Substitutions in a nanobody directed at a cold shock domain

A strand tryptophan, flanked by a threonine and a proline, marked the site studied on the target, a cold shock domain-containing protein from Actinomycetota. The binder was a 123-residue nanobody. All structures and binding effects described here were inferred by computation, not observed.

Target sequence: MITAPSKQRRGSVRSFNDASGLGVLESGDDTWPFHCTAIADGSRAIAVQSVVDFVLRAAHHGCWEATDIRSAG

Starting binder sequence: QVQLQESGGGLVQPGGSLRLSCAASGDILYIFAMGWYRQAPGHQRELVAVKQGSRFTKYTESVKGRFTISRDNARKMVYLQMNSLKPEDTAVYYCNAWGVVDLGGAEYLQDYWGQGTQVTVSS

Residues are numbered sequentially along each chain, not by an antibody scheme. In the starting model, the tryptophan, target W32, met the binder's CDR1 and CDR2, while CDR3 reached target N17, L22, P33 and H60. Every substitution was made in the binder, on the best design so far.

1. The first mutant carried W98->Y in CDR3, where the tryptophan had packed against target P33, H60 and C63. The substitution pushed predicted binding downward and was dropped. Tyrosine kept H60 and C63 but lost P33, probably because a single ring could not span the surface covered by the indole.

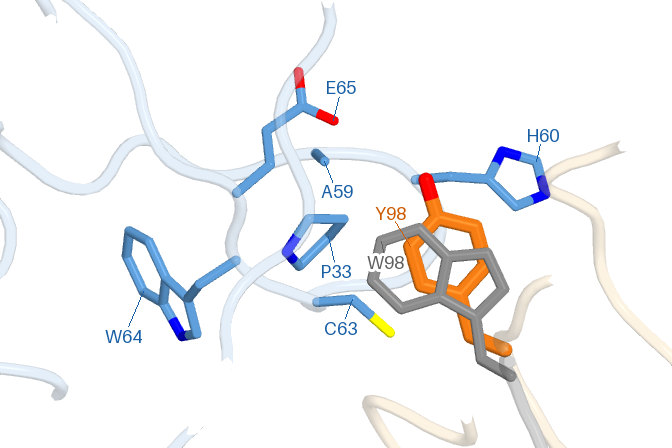
W98->Y near target P33, H60 and C63, with the old side chain in gray, the new one in orange and target residues in blue. Each close-up shows one of several predicted models, with close polar atoms joined by dashes; the text goes by what most predictions agree on, which may be fewer bonds.

2. F32->N replaced a CDR1 phenylalanine that rested on target V24, T31, W32 and P33. This substitution greatly weakened predicted binding and was not kept. No reliable docked arrangement emerged. A small polar amide was presumably a poor replacement for a ring on this largely nonpolar patch.

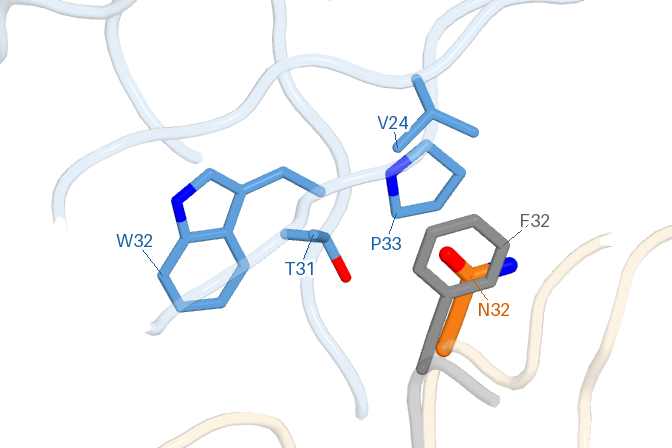
F32->N with target V24, T31, W32 and P33.

3. G53->M + D111->I altered a CDR2 glycine that grazed target D30 and a CDR3 aspartate that packed against and hydrogen-bonded to target H60. Judged against the best design so far, the pair conferred greatly diminished predicted binding and was discarded. The binder could not be placed with confidence. Methionine may have crowded the loop, and isoleucine could not form the hydrogen bond, but the two effects were not separable.

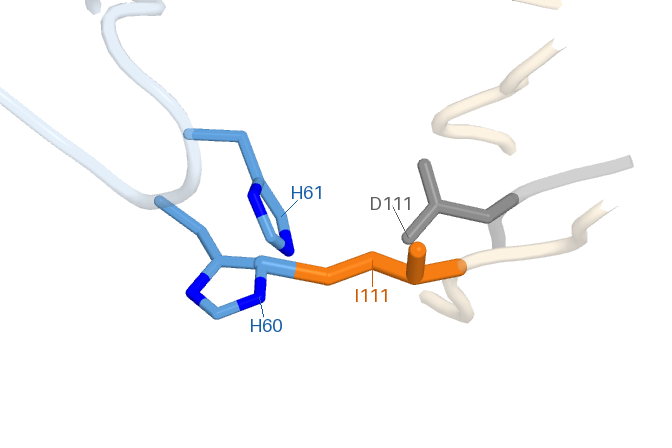
D111->I beside target H60 and H61.

4. Q52->H changed a CDR2 glutamine that lay against target W32, C63 and W64 and hydrogen-bonded to the W64 backbone. When it was introduced, predicted binding improved, and the mutant became the best design so far. Histidine preserved those interactions, while binder L47 gained contact with target H61, and binder V50 and K58 with target G62. A flat, polar ring may have fitted better beside the tryptophans and settled the binder against the neighboring loop.

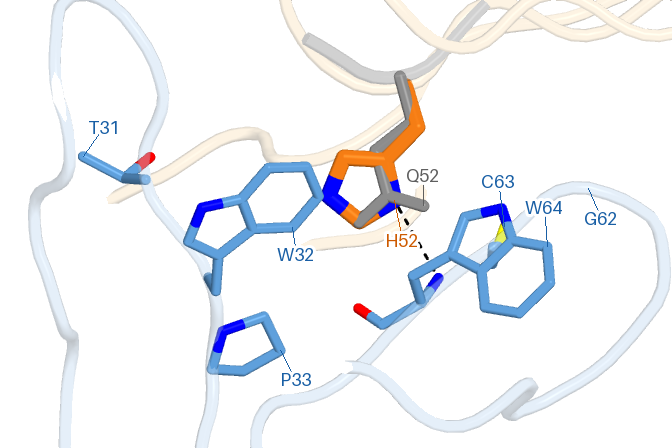
Q52->H among target W32, G62, C63 and W64.

5. Y30->N + L109->Q replaced a CDR1 tyrosine lying on target R14 and V24 and a CDR3 leucine lying on target L22 and P33. The pair moved predicted binding downward and was set aside. Binder N30 hydrogen-bonded to target R14 and T31, and binder Q109 to the target G23 backbone, but packing on V24 and P33 was lost at these positions. Binder W98 also lost contact with target A59 and W64. The new polar bonds apparently did not repay the lost packing, although neither substitution was tested alone.

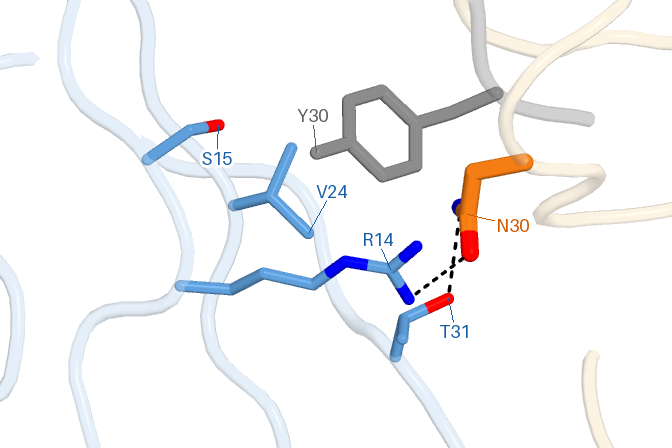
Y30->N with target R14, S15, V24 and T31.

6. D111->Q replaced the CDR3 aspartate that hydrogen-bonded to target H60. This substitution left predicted binding essentially as it was and was not adopted. Glutamine made no persistent contact with the target, so the bond to H60 seemed dispensable, perhaps because water could satisfy the same groups. That cast suspicion on G53->M or the nonpolar isoleucine in mutant 3.

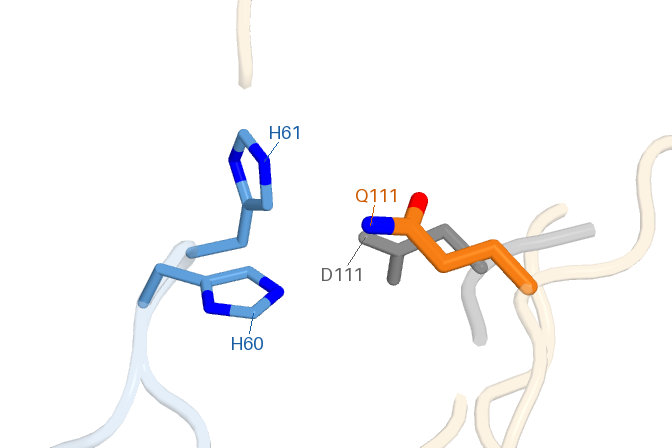
D111->Q beside target H60 and H61.

7. E107->H changed a CDR3 glutamate that packed against target N17. Compared with the best design so far, it conferred improved predicted binding and was carried forward with Q52->H. The new residue packed on target N17 and L22, and its backbone hydrogen-bonded to target N17 and S20. A largely neutral ring probably suited the leucine better than a carboxylate had, letting the loop sit closer.

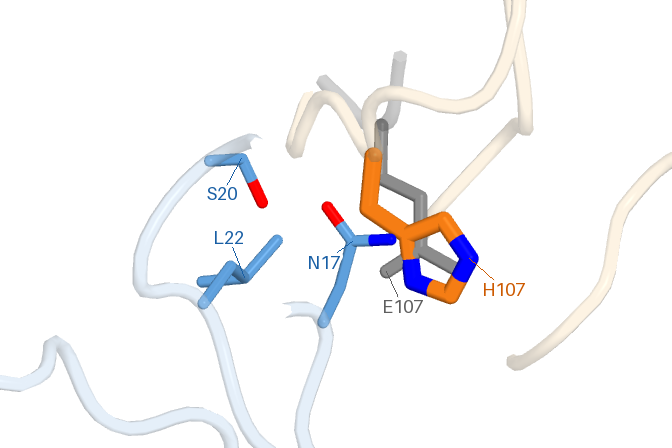
E107->H with target N17, S20 and L22.

8. F32->V + H107->Q exchanged both the CDR1 ring on target V24, T31, W32 and P33 and the new histidine on target N17 and L22. With these introduced, predicted binding weakened sharply, and neither was retained. Modelling gave no dependable complex. Valine was plausibly too short to replace the ring, in line with mutant 2, but the loss of the histidine may also have contributed.

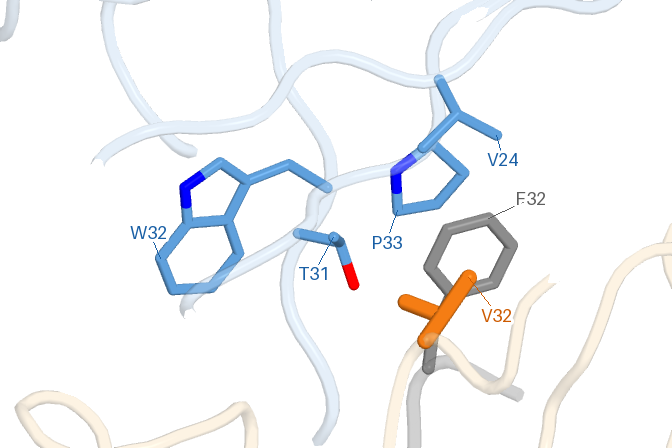
F32->V with target V24, T31, W32 and P33.

9. F32->Y added a hydroxyl to the binder ring that contacted target V24, T31, W32 and P33. It drove predicted binding far downward and was rejected. No trustworthy placement was found, so aromatic character alone was not enough. The patch may have lacked room, or a polar partner, for the hydroxyl.

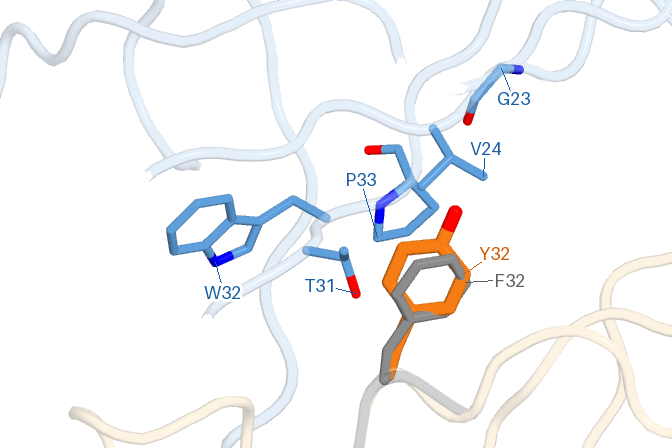
F32->Y, laid onto the earlier design's pose, with target V24, T31, W32 and P33.

10. F32->Y + K58->G combined the same CDR1 substitution with removal of a CDR2 lysine side chain that touched target G62. The pair severely weakened predicted binding and was dropped. The binder's position was again uncertain. Because F32->Y had done as much alone, the mutant revealed little about K58.

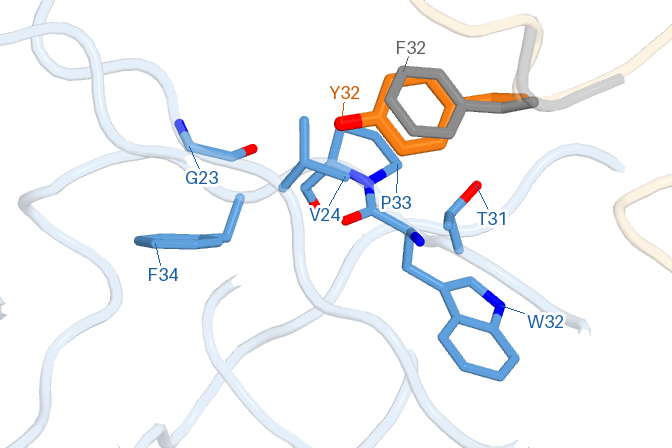
F32->Y, laid onto the earlier design's pose, near target V24, W32, P33 and F34.

11. Y108->W enlarged a CDR3 residue that only brushed target L22. Relative to the best design so far, it conferred no appreciable change in predicted binding, and tyrosine stayed. Tryptophan made the same marginal contact, suggesting that this side chain lay mostly outside the interface.

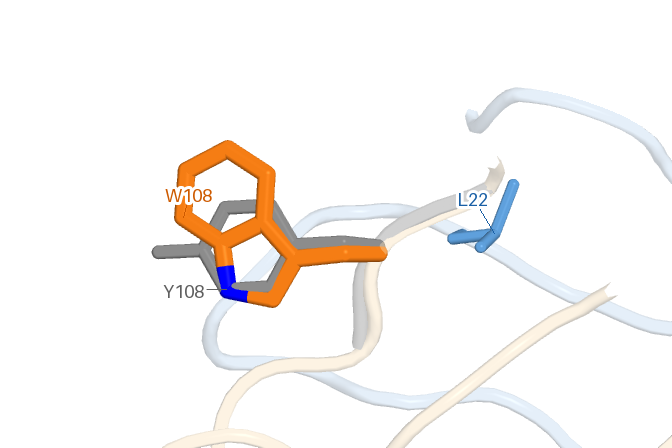
Y108->W beside target L22.

12. R55->S + A106->Q altered CDR2 and CDR3. The arginine had formed a salt bridge with target D30 but sat near the like charge of target R9, and the alanine had lightly touched target N17, A19 and S20. When both were introduced, predicted binding improved, giving a new best design so far. Binder S55 hydrogen-bonded to target D30 through side chain and backbone and packed on target W32, while binder Q106 packed on target A19 and S20. Binder V100 lost contact with target L22, and binder H107 its bond to S20. Relief of charge repulsion and fuller loop contact were both plausible causes, and the credit could not be divided.

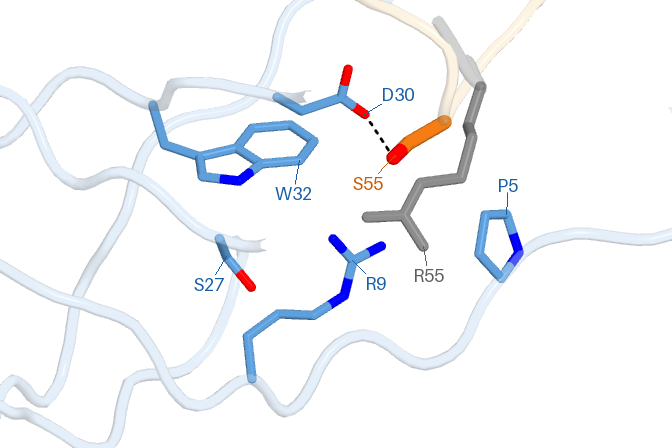
R55->S with target R9, D30 and W32.

13. F32->L + F56->D replaced the CDR1 ring on target V24, T31, W32 and P33 and a CDR2 ring on target W32, L56 and W64. The pair pushed predicted binding steeply downward and was discarded. Leucine reached the same residues as before. Binder D56 formed a salt bridge with target R9 and a hydrogen bond with target W32, but lost target L56 and lay near the negative target D30, to which binder S54 lost its side-chain bond. A charge on this hydrophobic surface was probably costly, though leucine may also have filled its site less well.

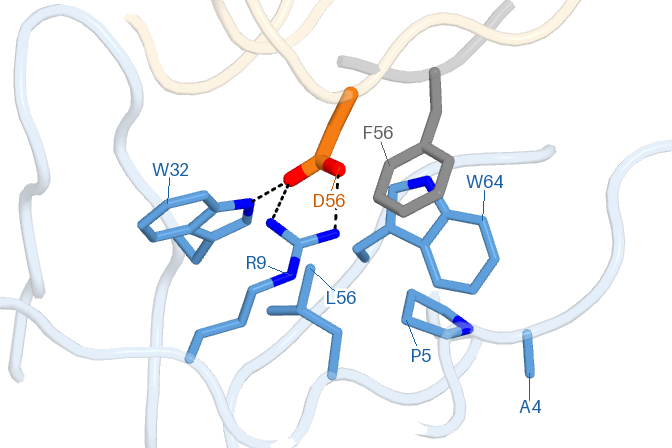
F56->D with target R9, W32, L56 and W64.

14. F32->Y was tested again, now alongside S55 and Q106, at the ring contacting target V24, T31, W32 and P33. It once more greatly weakened predicted binding and was not kept. No convincing complex formed in the model, suggesting that gains elsewhere had not made room for the hydroxyl.

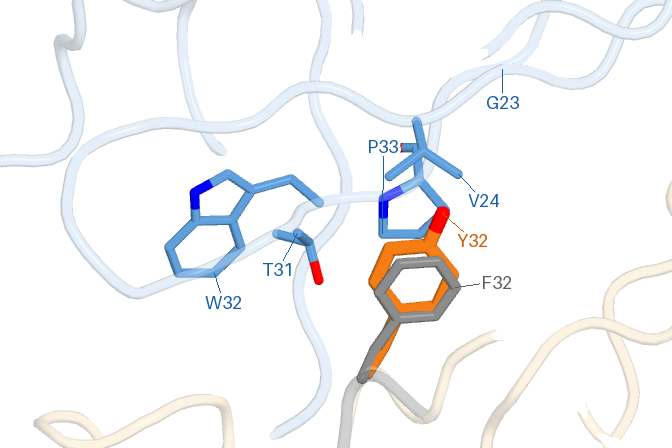
F32->Y, laid onto the earlier design's pose, near target G23, V24, W32 and P33.

15. Y30->W + D111->T changed the CDR1 tyrosine on target R14, S15 and V24 and the aspartate bonded to target H60. Against the best design so far, the pair conferred about the same predicted binding and was not adopted. Binder W30 kept S15 and V24 and exchanged R14 for target T31, while threonine scarcely reached H60. Unless opposing effects cancelled, position 30 accepted another aromatic ring, and the H60 bond again mattered little.

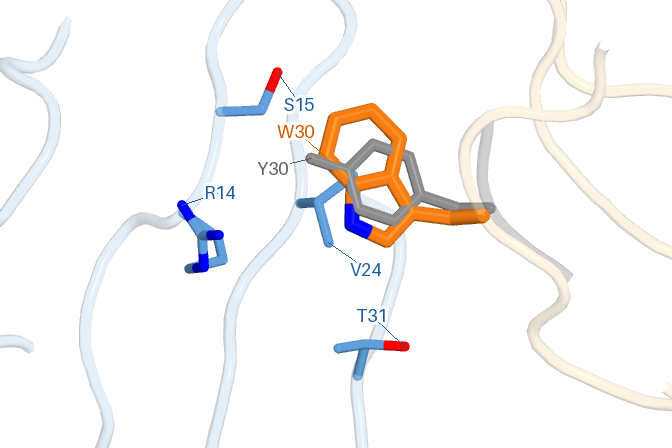
Y30->W with target R14, S15, V24 and T31.

16. Y108->T put a small polar residue in place of the CDR3 tyrosine at the edge of target L22. With it introduced, predicted binding stayed about the same, and tyrosine was retained. Threonine also just skimmed L22, so the ring seemed to contribute little. Binder H107 regained its backbone bond to target S20 without evident benefit.

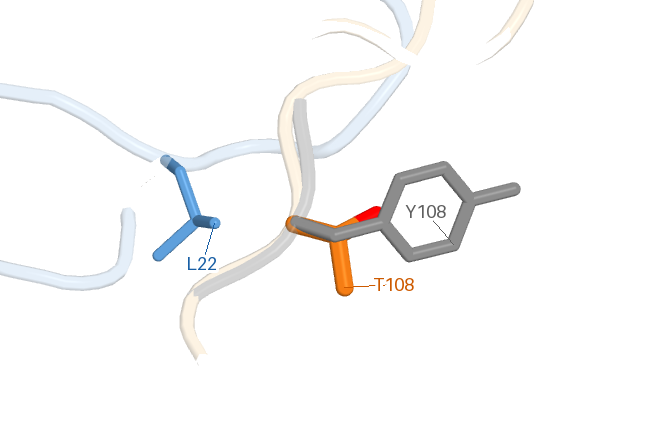
Y108->T beside target L22.

17. Y108->I placed a branched hydrophobic residue at the same position, where tyrosine had only glanced off target L22. It moved predicted binding in neither direction and was left out. Isoleucine gained no firmer hold, although the binder V100 contact with L22 and the H107 bond to target S20 returned. The position appeared too peripheral for its chemistry to matter.

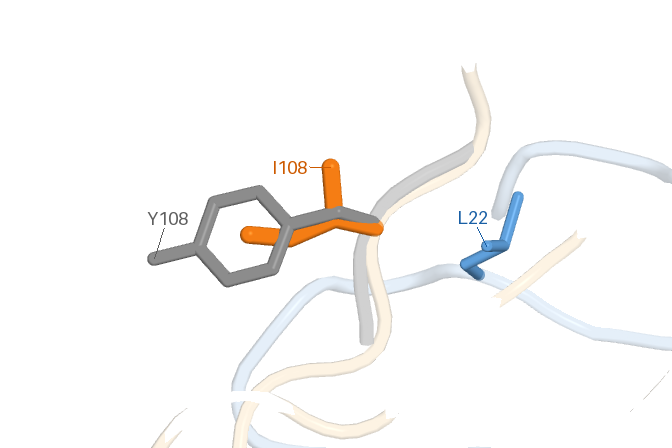
Y108->I beside target L22.

18. S55->G removed the side chain of the CDR2 serine that hydrogen-bonded to target D30 and packed on target W32. This substitution greatly weakened predicted binding and was rejected. The binder adopted a different pose, in which glycine had no lasting target contact. Arginine and serine had both engaged D30, so losing that link, together with glycine's flexibility, may have unseated the loop.

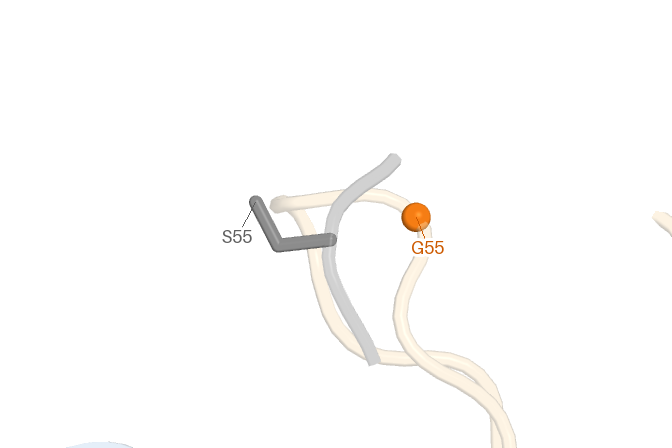
S55->G, with the old binder laid onto the new pose and no target residue close enough to be drawn.

The best design overall was mutant 12, which carried Q52->H + R55->S + A106->Q + E107->H. Its predicted binding was far better than that of the starting design, and its interface was modelled with confidence.

Final binder sequence: QVQLQESGGGLVQPGGSLRLSCAASGDILYIFAMGWYRQAPGHQRELVAVKHGSSFTKYTESVKGRFTISRDNARKMVYLQMNSLKPEDTAVYYCNAWGVVDLGGQHYLQDYWGQGTQVTVSS

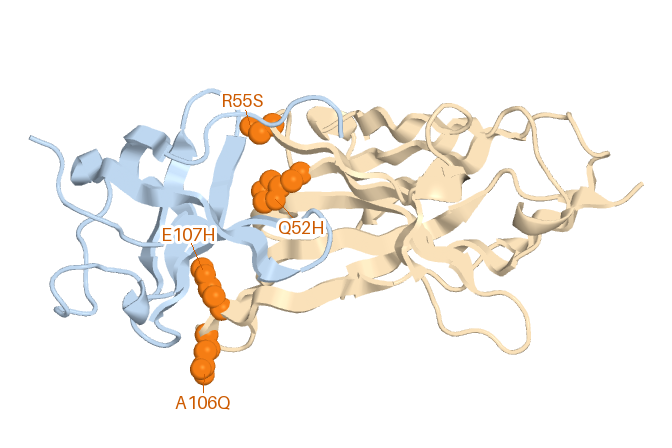
The whole final complex, with the target in pale blue, the binder in pale orange and side chains that differ from the start as orange spheres.

The predictions favored a core of binder rings over the target's nonpolar strand surface. Binder F32, on target V24, T31, W32 and P33, was the most demanding: asparagine and tyrosine each sharply reduced predicted binding alone, as did valine and leucine in double mutants. Binder position 98 favored tryptophan over tyrosine across target P33, H60 and C63, and position 52 favored histidine beside target W32 and W64. Double mutants also argued, less directly, for keeping F56, L109, G53 and an aromatic residue at binder position 30.

Around this core, the predictions favored histidine at binder position 107 against target N17 and L22, and serine at position 55 bonded to target D30, together with glutamine at position 106 on target A19 and S20. Position 108 tolerated varied side chains, and position 111 tolerated neutral polar ones. The models argued against glycine at position 55, a hydroxyl on F32, and trading hydrophobic packing for polar or charged groups, even when these formed new hydrogen bonds or a salt bridge.